# Editing a minibinder against a Limosilactobacillus monooxygenase

The starting design was a 69-residue minibinder, modelled lying against an antibiotic biosynthesis monooxygenase from Limosilactobacillus. All structures and binding outcomes here were predicted, and none was measured.

Target sequence: MISQIHYAAGSKAYIDGEISKYADRRLQPVESIDTADKYEIYDLSDKNNVLGDSIDLIIDYAVGNDEFKGVVHYQAFDLSKKRDQSVAKAIRDALDNAYNDPDSGFVNGYLAHRKDHPLTIIMLSIWQSEEALDKWLQSDAYTTLKQFTNQRIRNFTETFKTI

Starting binder: MRRIVMAYEFERNGSEVELELRYMDDGKAKLVLVYIDPDGPSVFEIKTYDADEYTRAEKDFYALVDELQ

In silico complex, binder last:
């Protein structure tokens, strides 16, 4: 199981520069569907960070292979006061449900937390298409997760495509 | 404005306030405070970031959230 993922956000020129600079790393660029001209670069090498200014994810659970190709759904759950074990279990169950359904279009996924902000729990899920993701976002498995969102934080999701 | 990427709601001196990270049409990002008032919102800029500083902007947002909690 991969133990850490690092990413940085910026312009296209920025992430192209990082790819060129760190050719020995498994870097996956993504383009936001939700935010025009926003890009991220994901380091999937399972090594310590080399990106300049990064967000570092500690991987608590992984489902499927580390393919990381397709439509990427990023969702943060900010637990403001303490980590709730119920949310972690609910996220694992939702990812397992998607993985065990051969018609879901699920590729792979992660339950993680931010190293610099451990009460921020991240669900990463990768899908073959936007249509597959949209169908899953209407499912009972995903809808149950909405109860665990921090009401004080908005815009805690973003969708990207790998490029 | 392209999008409010992140927002955190809190109270200050009886007023509703929102810390926002905004991505702007010119490619910059901004951290702002929005005072939510019945007469309309007041917006105060904290810091501006270039497009290669988006990660720093996100980290600064969460650092401010920690200070406000």
């Amino acid at each position: 199981m991969i133990s850490q993922i690092h990413y940085a956000a910026g312009s296209k020129a920025y992430i192209d520069g990082e790819i060129s600079k760190y050719a020995d790393r498994r870097l996956q660029p993504v383009e936001s569907i939700d935010t025009a001209d926003k890009y991220e670069i994901y380091d999937l090498s399972d090594k310590n960070n080399v990106l300049g200014d990064s967000i570092d994810l500690i991987i608590d659970y992984a489902v499927g292979n580390d393919e990381f190709k397709g439509v990427v759904h990023y969702q943060a759950f900010d637990l403001s006061k303490k980590r709730d074990q119920s949310v972690a279990k609910a996220i694992r169950d939702a990812l397992d449900n998607a993985y065990n359904d051969p018609d879901s279009g699920f590729v792979n996924g992660y339950l993680a937390h931010r190293k610099d902000h451990p009460l921020t729990i991240i669900m990463l899920s990768i899908w073959q298409s936007e249509e597959a993701l949209d169908k899953w976002l209407q499912s009972d498995a995903y809808t149950t997760l909405k109860q665990f969102t921090n009401q004080r934080i908005r815009n805690f999701t973003e969708t990207f495509k790998t490029i | 404005m392209r999008r409010i990427v992140m927002a955190y709601e809190f109270e200050r001196n009886g007023s509703e306030v929102e810390l926002e990270l905004r991505y702007m049409d010119d490619g910059k990002a901004k951290l702002v405070l929005v005072y939510i008032d019945p007469d309309g919102p007041s917006v105060f800029e904290i810091k501006t970031y270039d497009a290669d500083e988006y990660t720093r902007a996100e980290k600064d947002f969460y650092a401010l959230v920690d200070e406000l909690q």

The binder's first strand ran along the target segment from Arg152 to Glu158, with binder Ala7 and Glu9 pairing backbone to backbone with Arg154 and Arg152. Binder Tyr23, on the second strand, rested against target Thr35 and Lys38, and a loop reached target Ser11 and Tyr14. The binder's helix covered target Ala9, Gly10 and Asp53 to Ile55, then continued toward Arg114 and His117.

Each mutant was built on and compared with the incumbent, the best design up to that point.

## Y54I

Y54I was expected to reduce affinity. Binder Tyr54, on the helix, had spread across target Ala9, Gly10 and Lys38, whereas isoleucine reached only Ala9. A shorter, branched side chain probably could not cover this patch as a flat ring did. Binder Arg2 also lost its hold on target Ala36, and the starting design remained the incumbent.

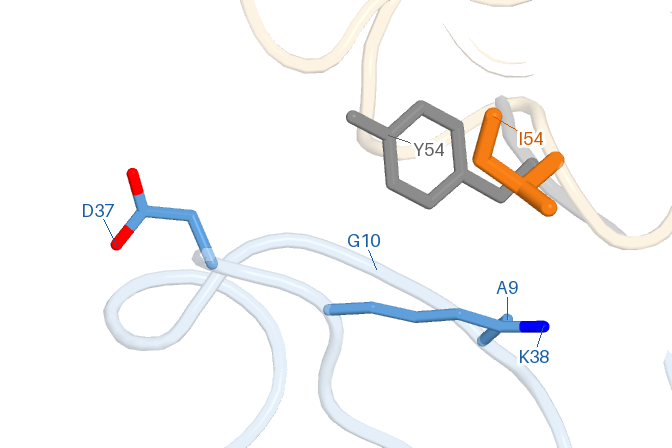
Y54I near target Ala9, Gly10, Asp37 and Lys38, with the old side chain gray, the new one orange and target residues blue. Throughout, dashed lines are the polar contacts of just the one model drawn; the description keeps to bonds found in a majority of the models.

## A7M+F61W

A7M+F61W ranked better and became the incumbent. On the binder's first strand, Met7 kept the backbone pairing with target Arg154 but lost alanine's packing against it. On the helix, Phe61 had made no lasting target contact, and Trp61 only grazed target Ile153.

Elsewhere, binder Tyr62 gained a hydrogen bond and packing with target Asp78, while binder Glu18 lost its salt bridge to Arg154. The larger side chains may have adjusted how the binder sat, but neither edit could be credited alone.

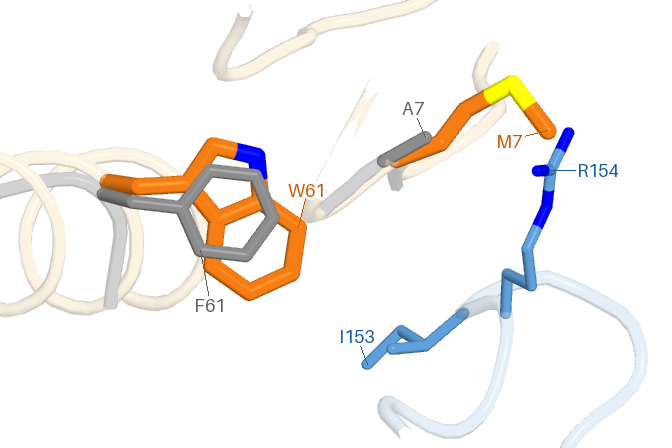
A7M+F61W with target Ile153 and Arg154.

## M6A

M6A was expected to enhance affinity and was carried forward. Binder Met6, on the first strand, had touched target Phe156; alanine touched both Phe156 and Asn155. Binder Val5 also gained backbone pairing with Phe156, and binder Leu21 and Glu58 closed against that residue. Trimming the methionine plausibly made room for the target's ring to settle between the binder's sheet and helix.

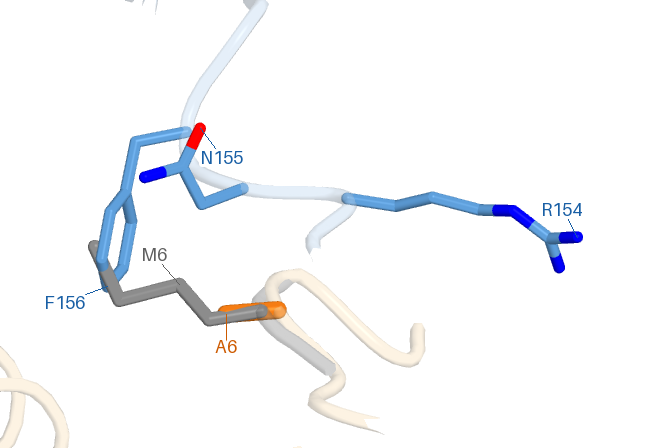
M6A with target Arg154, Asn155 and Phe156.

## K59R

K59R ranked worse and was dropped. On the binder's helix, arginine reproduced what Lys59 had done: a salt bridge to target Asp53, a hydrogen bond to the Ser54 backbone and packing against Ile55. Neighbouring binder residues even added contacts, including a hydrogen bond from Glu58 to target Tyr7. The contacts did not explain the decline.

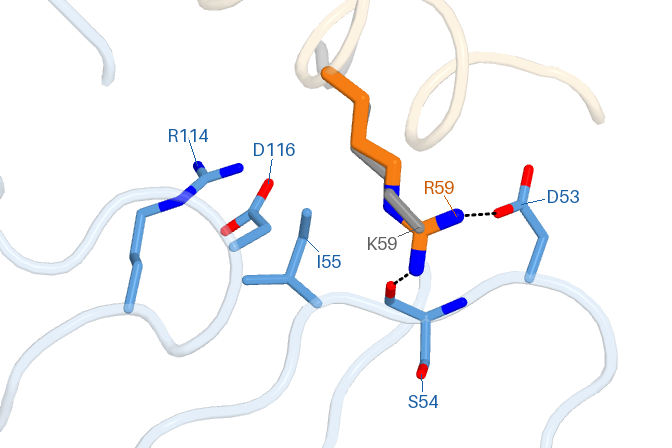
K59R with target Asp53, Ser54, Ile55, Arg114 and Asp116.

## Y23Q+T55N

Y23Q+T55N was expected to hurt badly, so the incumbent stood. On the binder's second strand, Gln23 retained the contact with target Thr35 but lost the one tyrosine had made with Lys38. On the helix, Asn55 exchanged threonine's hydrogen bond to the target Ala9 backbone for bonds to the backbones of Tyr7 and Asp53.

Nearby, binder Ala51 lost its pairing with target Ser11, and binder Tyr54 slipped off Gly10. This suggested that the start of the helix had been displaced, though either edit could have been responsible.

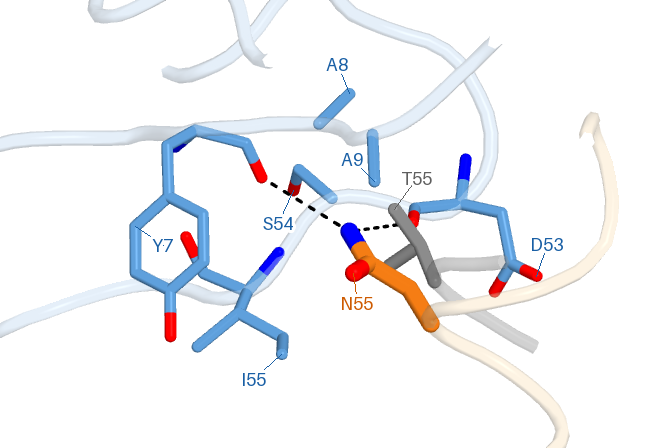
T55N with target Tyr7, Ala8, Ala9, Asp53, Ser54 and Ile55.

## Y8F+Y62D

Y8F+Y62D ranked far worse and was discarded. On the binder's first strand, Phe8 stayed against target Ile153 but lost Arg152. On the helix, Tyr62 had hydrogen-bonded to target Asp78 and Asn155 and leaned on Arg114, His117 and Phe156; aspartate replaced all this with a salt bridge to Arg114. Binder Arg2 and Arg3 also lost contacts with target Ala36 and Glu158, respectively.

A negative charge close to target Asp78 may have been costly, but the two edits were not separated.

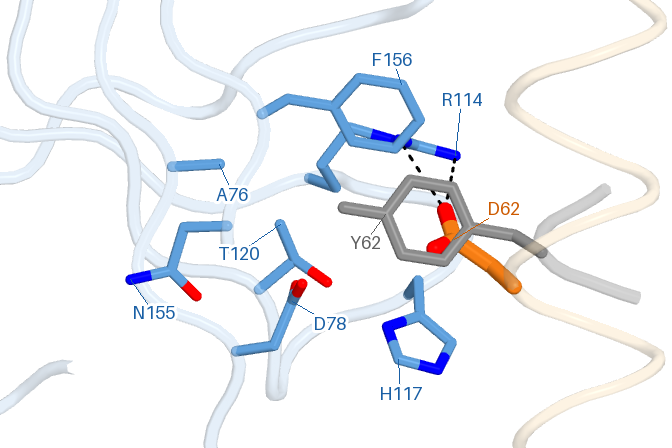
Y62D with target Ala76, Asp78, Arg114, His117, Thr120, Asn155 and Phe156.

## E58R

With E58R, affinity was expected to fall, and the incumbent was retained. Binder Glu58, on the helix, had formed a salt bridge with target Lys38 while sitting close to the like charge of Glu40. Arginine reversed the arrangement, bridging to Glu40 and crowding Lys38, and added contacts with target Tyr7. Binder Arg2 again lost target Ala36.

The reversal thus traded one repulsion for another. The Lys38 pairing may have been the more useful, or arginine may have been too bulky.

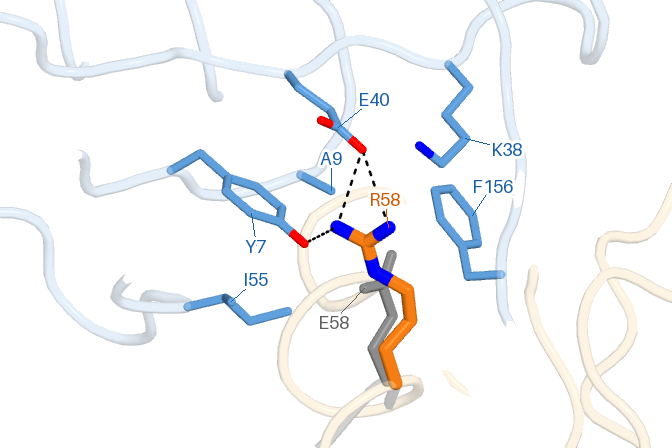
E58R with target Tyr7, Ala9, Lys38, Glu40, Ile55 and Phe156.

## V5A

V5A was expected to help, and this mutant took over as incumbent. Binder Val5, on the first strand, had paired with the backbone of target Phe156 and pressed against that residue. Alanine only brushed Arg154, Asn155 and Phe156, while binder Arg3 gained packing with target Thr35. A smaller side chain may have eased crowding, although the contacts alone gave little reason for a gain.

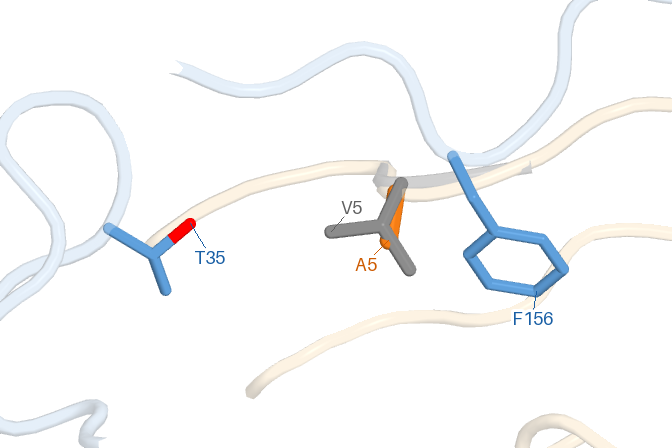
V5A with target Thr35 and Phe156.

## E53Q

E53Q ranked about level with the incumbent and was not adopted. Neither glutamate nor glutamine at this binder loop position held a contact with the target, so the charge appeared to matter little.

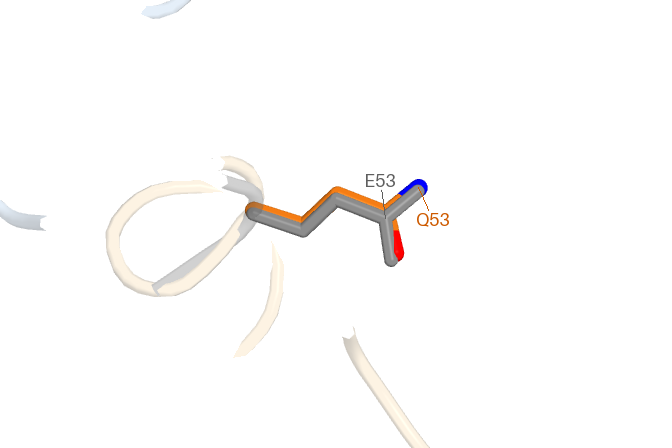
E53Q, with no target residue close enough to be drawn.

## M24L

M24L left predicted affinity essentially unchanged and was set aside. Binder Met24, on the second strand, did not engage the target as its neighbour Tyr23 did. Leucine, similarly hydrophobic, also stayed out of the interface.

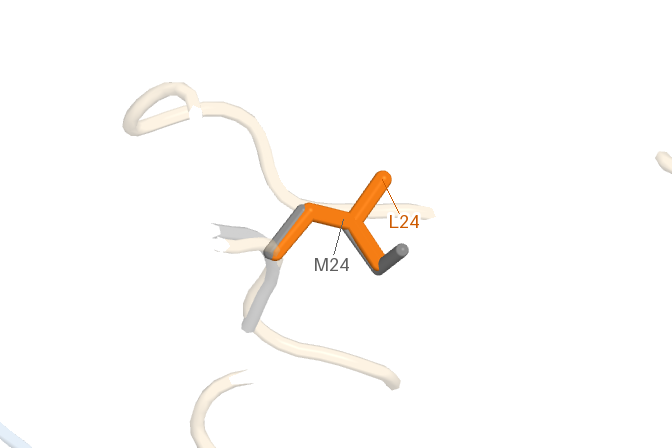
M24L, with no target residue near enough to appear.

## Y62N

Y62N was expected neither to help nor to hurt, and the incumbent kept its tyrosine. Asparagine gave up the hydrogen bonds to target Asp78 and Asn155 and only skimmed Arg114, His117, Asn155 and Phe156. The many contacts of binder Tyr62 were therefore apparently dispensable.

Loss of this ring alone now seemed an unlikely explanation for Y8F+Y62D. Aspartate's charge, the edit at binder position 8 or their combination remained possible causes.

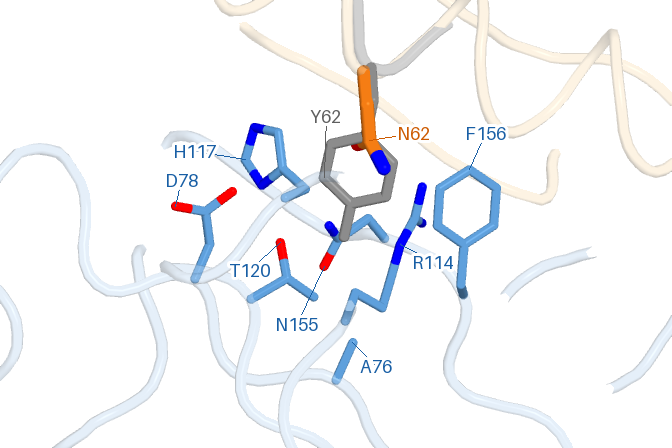
Y62N with target Ala76, Asp78, Arg114, His117, Thr120, Asn155 and Phe156.

## A6E

A6E ranked worse and was not kept. Binder Ala6 had sat against target Phe156, but glutamate made only glancing contact with Arg154, Asn155 and Phe156. Binder Leu21, Glu58 and Trp61 all lost their packing with Phe156 as well.

Both methionine and glutamate had now fared worse than alanine here. The simplest inference was that a long side chain took space the target's ring needed, with glutamate's charge perhaps adding to the cost.

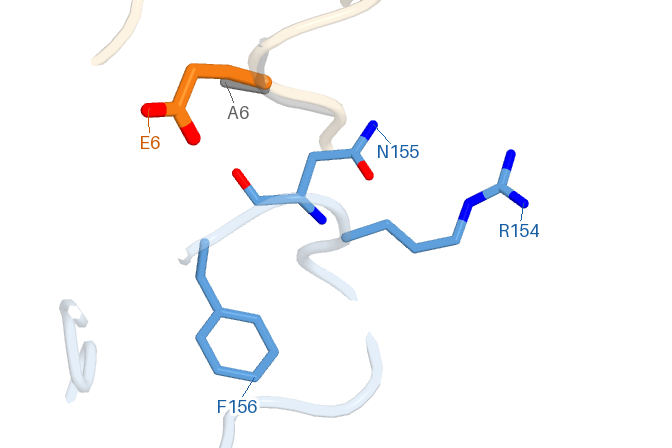
A6E with target Arg154, Asn155 and Phe156.

## Y8L

Y8L made no appreciable difference to the ranking, so binder Tyr8 stayed. Leucine lay against target Arg152 and Ile153 just as tyrosine had. This strand position seemed to need neither a ring nor a hydroxyl, which pointed tentatively toward aspartate as the problem in Y8F+Y62D.

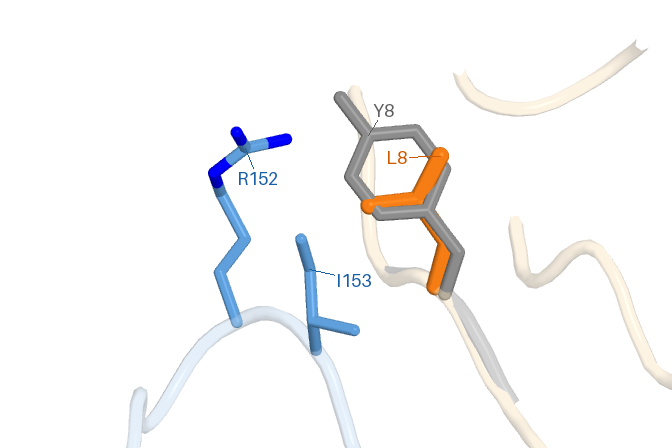
Y8L with target Arg152 and Ile153.

## E9L

For E9L, expected affinity was about the same, and the incumbent held. Leucine preserved the backbone pairing between binder Glu9 and target Arg152 and added packing against that arginine. The interaction here probably depended mainly on the backbone, which either residue could supply.

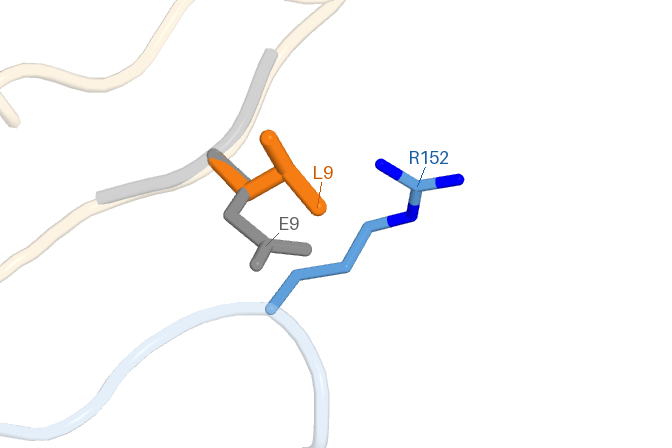
E9L with target Arg152.

## T55S+R56Q

T55S+R56Q ranked alongside the incumbent and did not replace it. On the binder's helix, Ser55 kept threonine's hydrogen bond to the target Ala9 backbone and added bonding to Asp53. Gln56 traded arginine's salt bridge and packing with target Asp53 for a backbone hydrogen bond. Binder Lys59 shifted its packing from target Ile55 to Asp116.

Unlike asparagine earlier, serine preserved a small hydroxyl at binder position 55. That may have sufficed, although the two edits could also have offset each other.

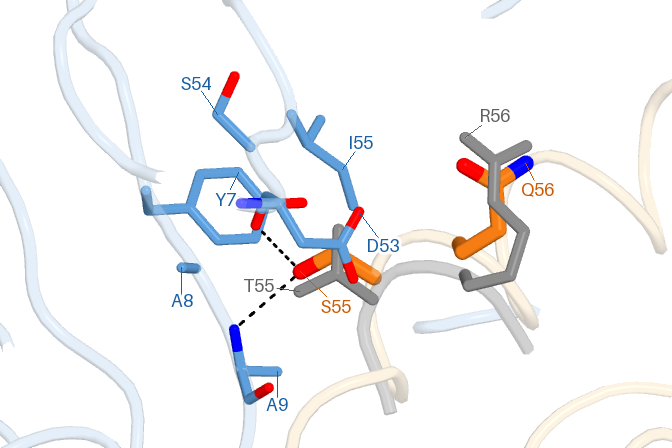
T55S+R56Q with target Tyr7, Ala8, Ala9, Asp53, Ser54 and Ile55.

## A51S

A51S had no clear effect on expected affinity and was not carried forward. Serine at this binder loop position paired with the backbone of target Ser11 as alanine had, and its hydroxyl found no new target partner.

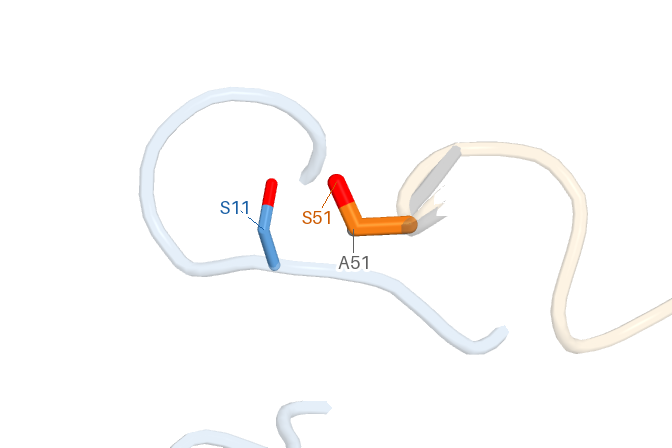
A51S with target Ser11.

## The final design and what the target wants

The best design carried V5A+M6A+A7M+F61W. It ranked far better than the start, and its interface was predicted with confidence.

Final binder: MRRIAAMYEFERNGSEVELELRYMDDGKAKLVLVYIDPDGPSVFEIKTYDADEYTRAEKDWYALVDELQ

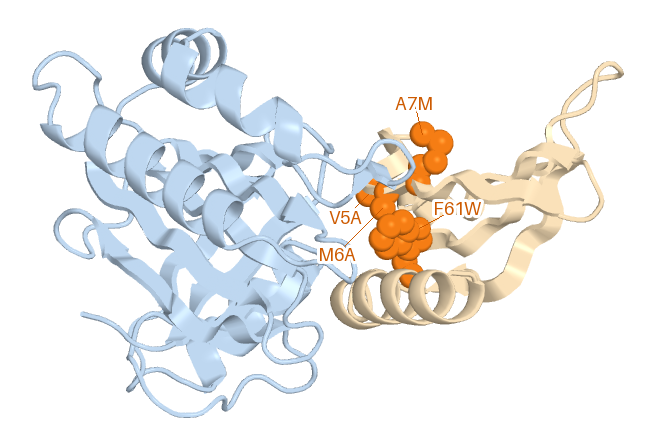
The final complex, with the target pale blue, the binder pale orange and side chains that differ from the start as orange spheres.

The predictions favored leaving room for target Phe156. Alanine was preferred at binder positions 5 and 6, and Leu21, Glu58, Trp61 and Tyr62 joined Ala6 around that target residue. Met7 and Trp61 were favored as a pair. Binder positions 7 and 9 supplied backbone pairing with target Arg154 and Arg152, while position 8 accepted tyrosine or leucine.

On the binder's helix, the predictions favored tyrosine at 54 over target Ala9, Gly10 and Lys38, glutamate at 58 facing Lys38, and lysine at 59 facing Asp53. They were also consistent with keeping a small hydroxyl at 55 and tyrosine at 23. Contact between binder Arg2 and target Ala36 weakened or vanished in several poorer mutants, though it was never tested directly. Binder positions 9, 24, 51 and 53 tolerated the edits tried, and 62 accepted neutral asparagine.

The predictions argued against long side chains at binder position 6, isoleucine at 54, arginine at 58 or 59 and, most strongly, the combinations Y23Q+T55N and Y8F+Y62D. Overall, they favored a close fit around target Phe156 more than simply adding contacts.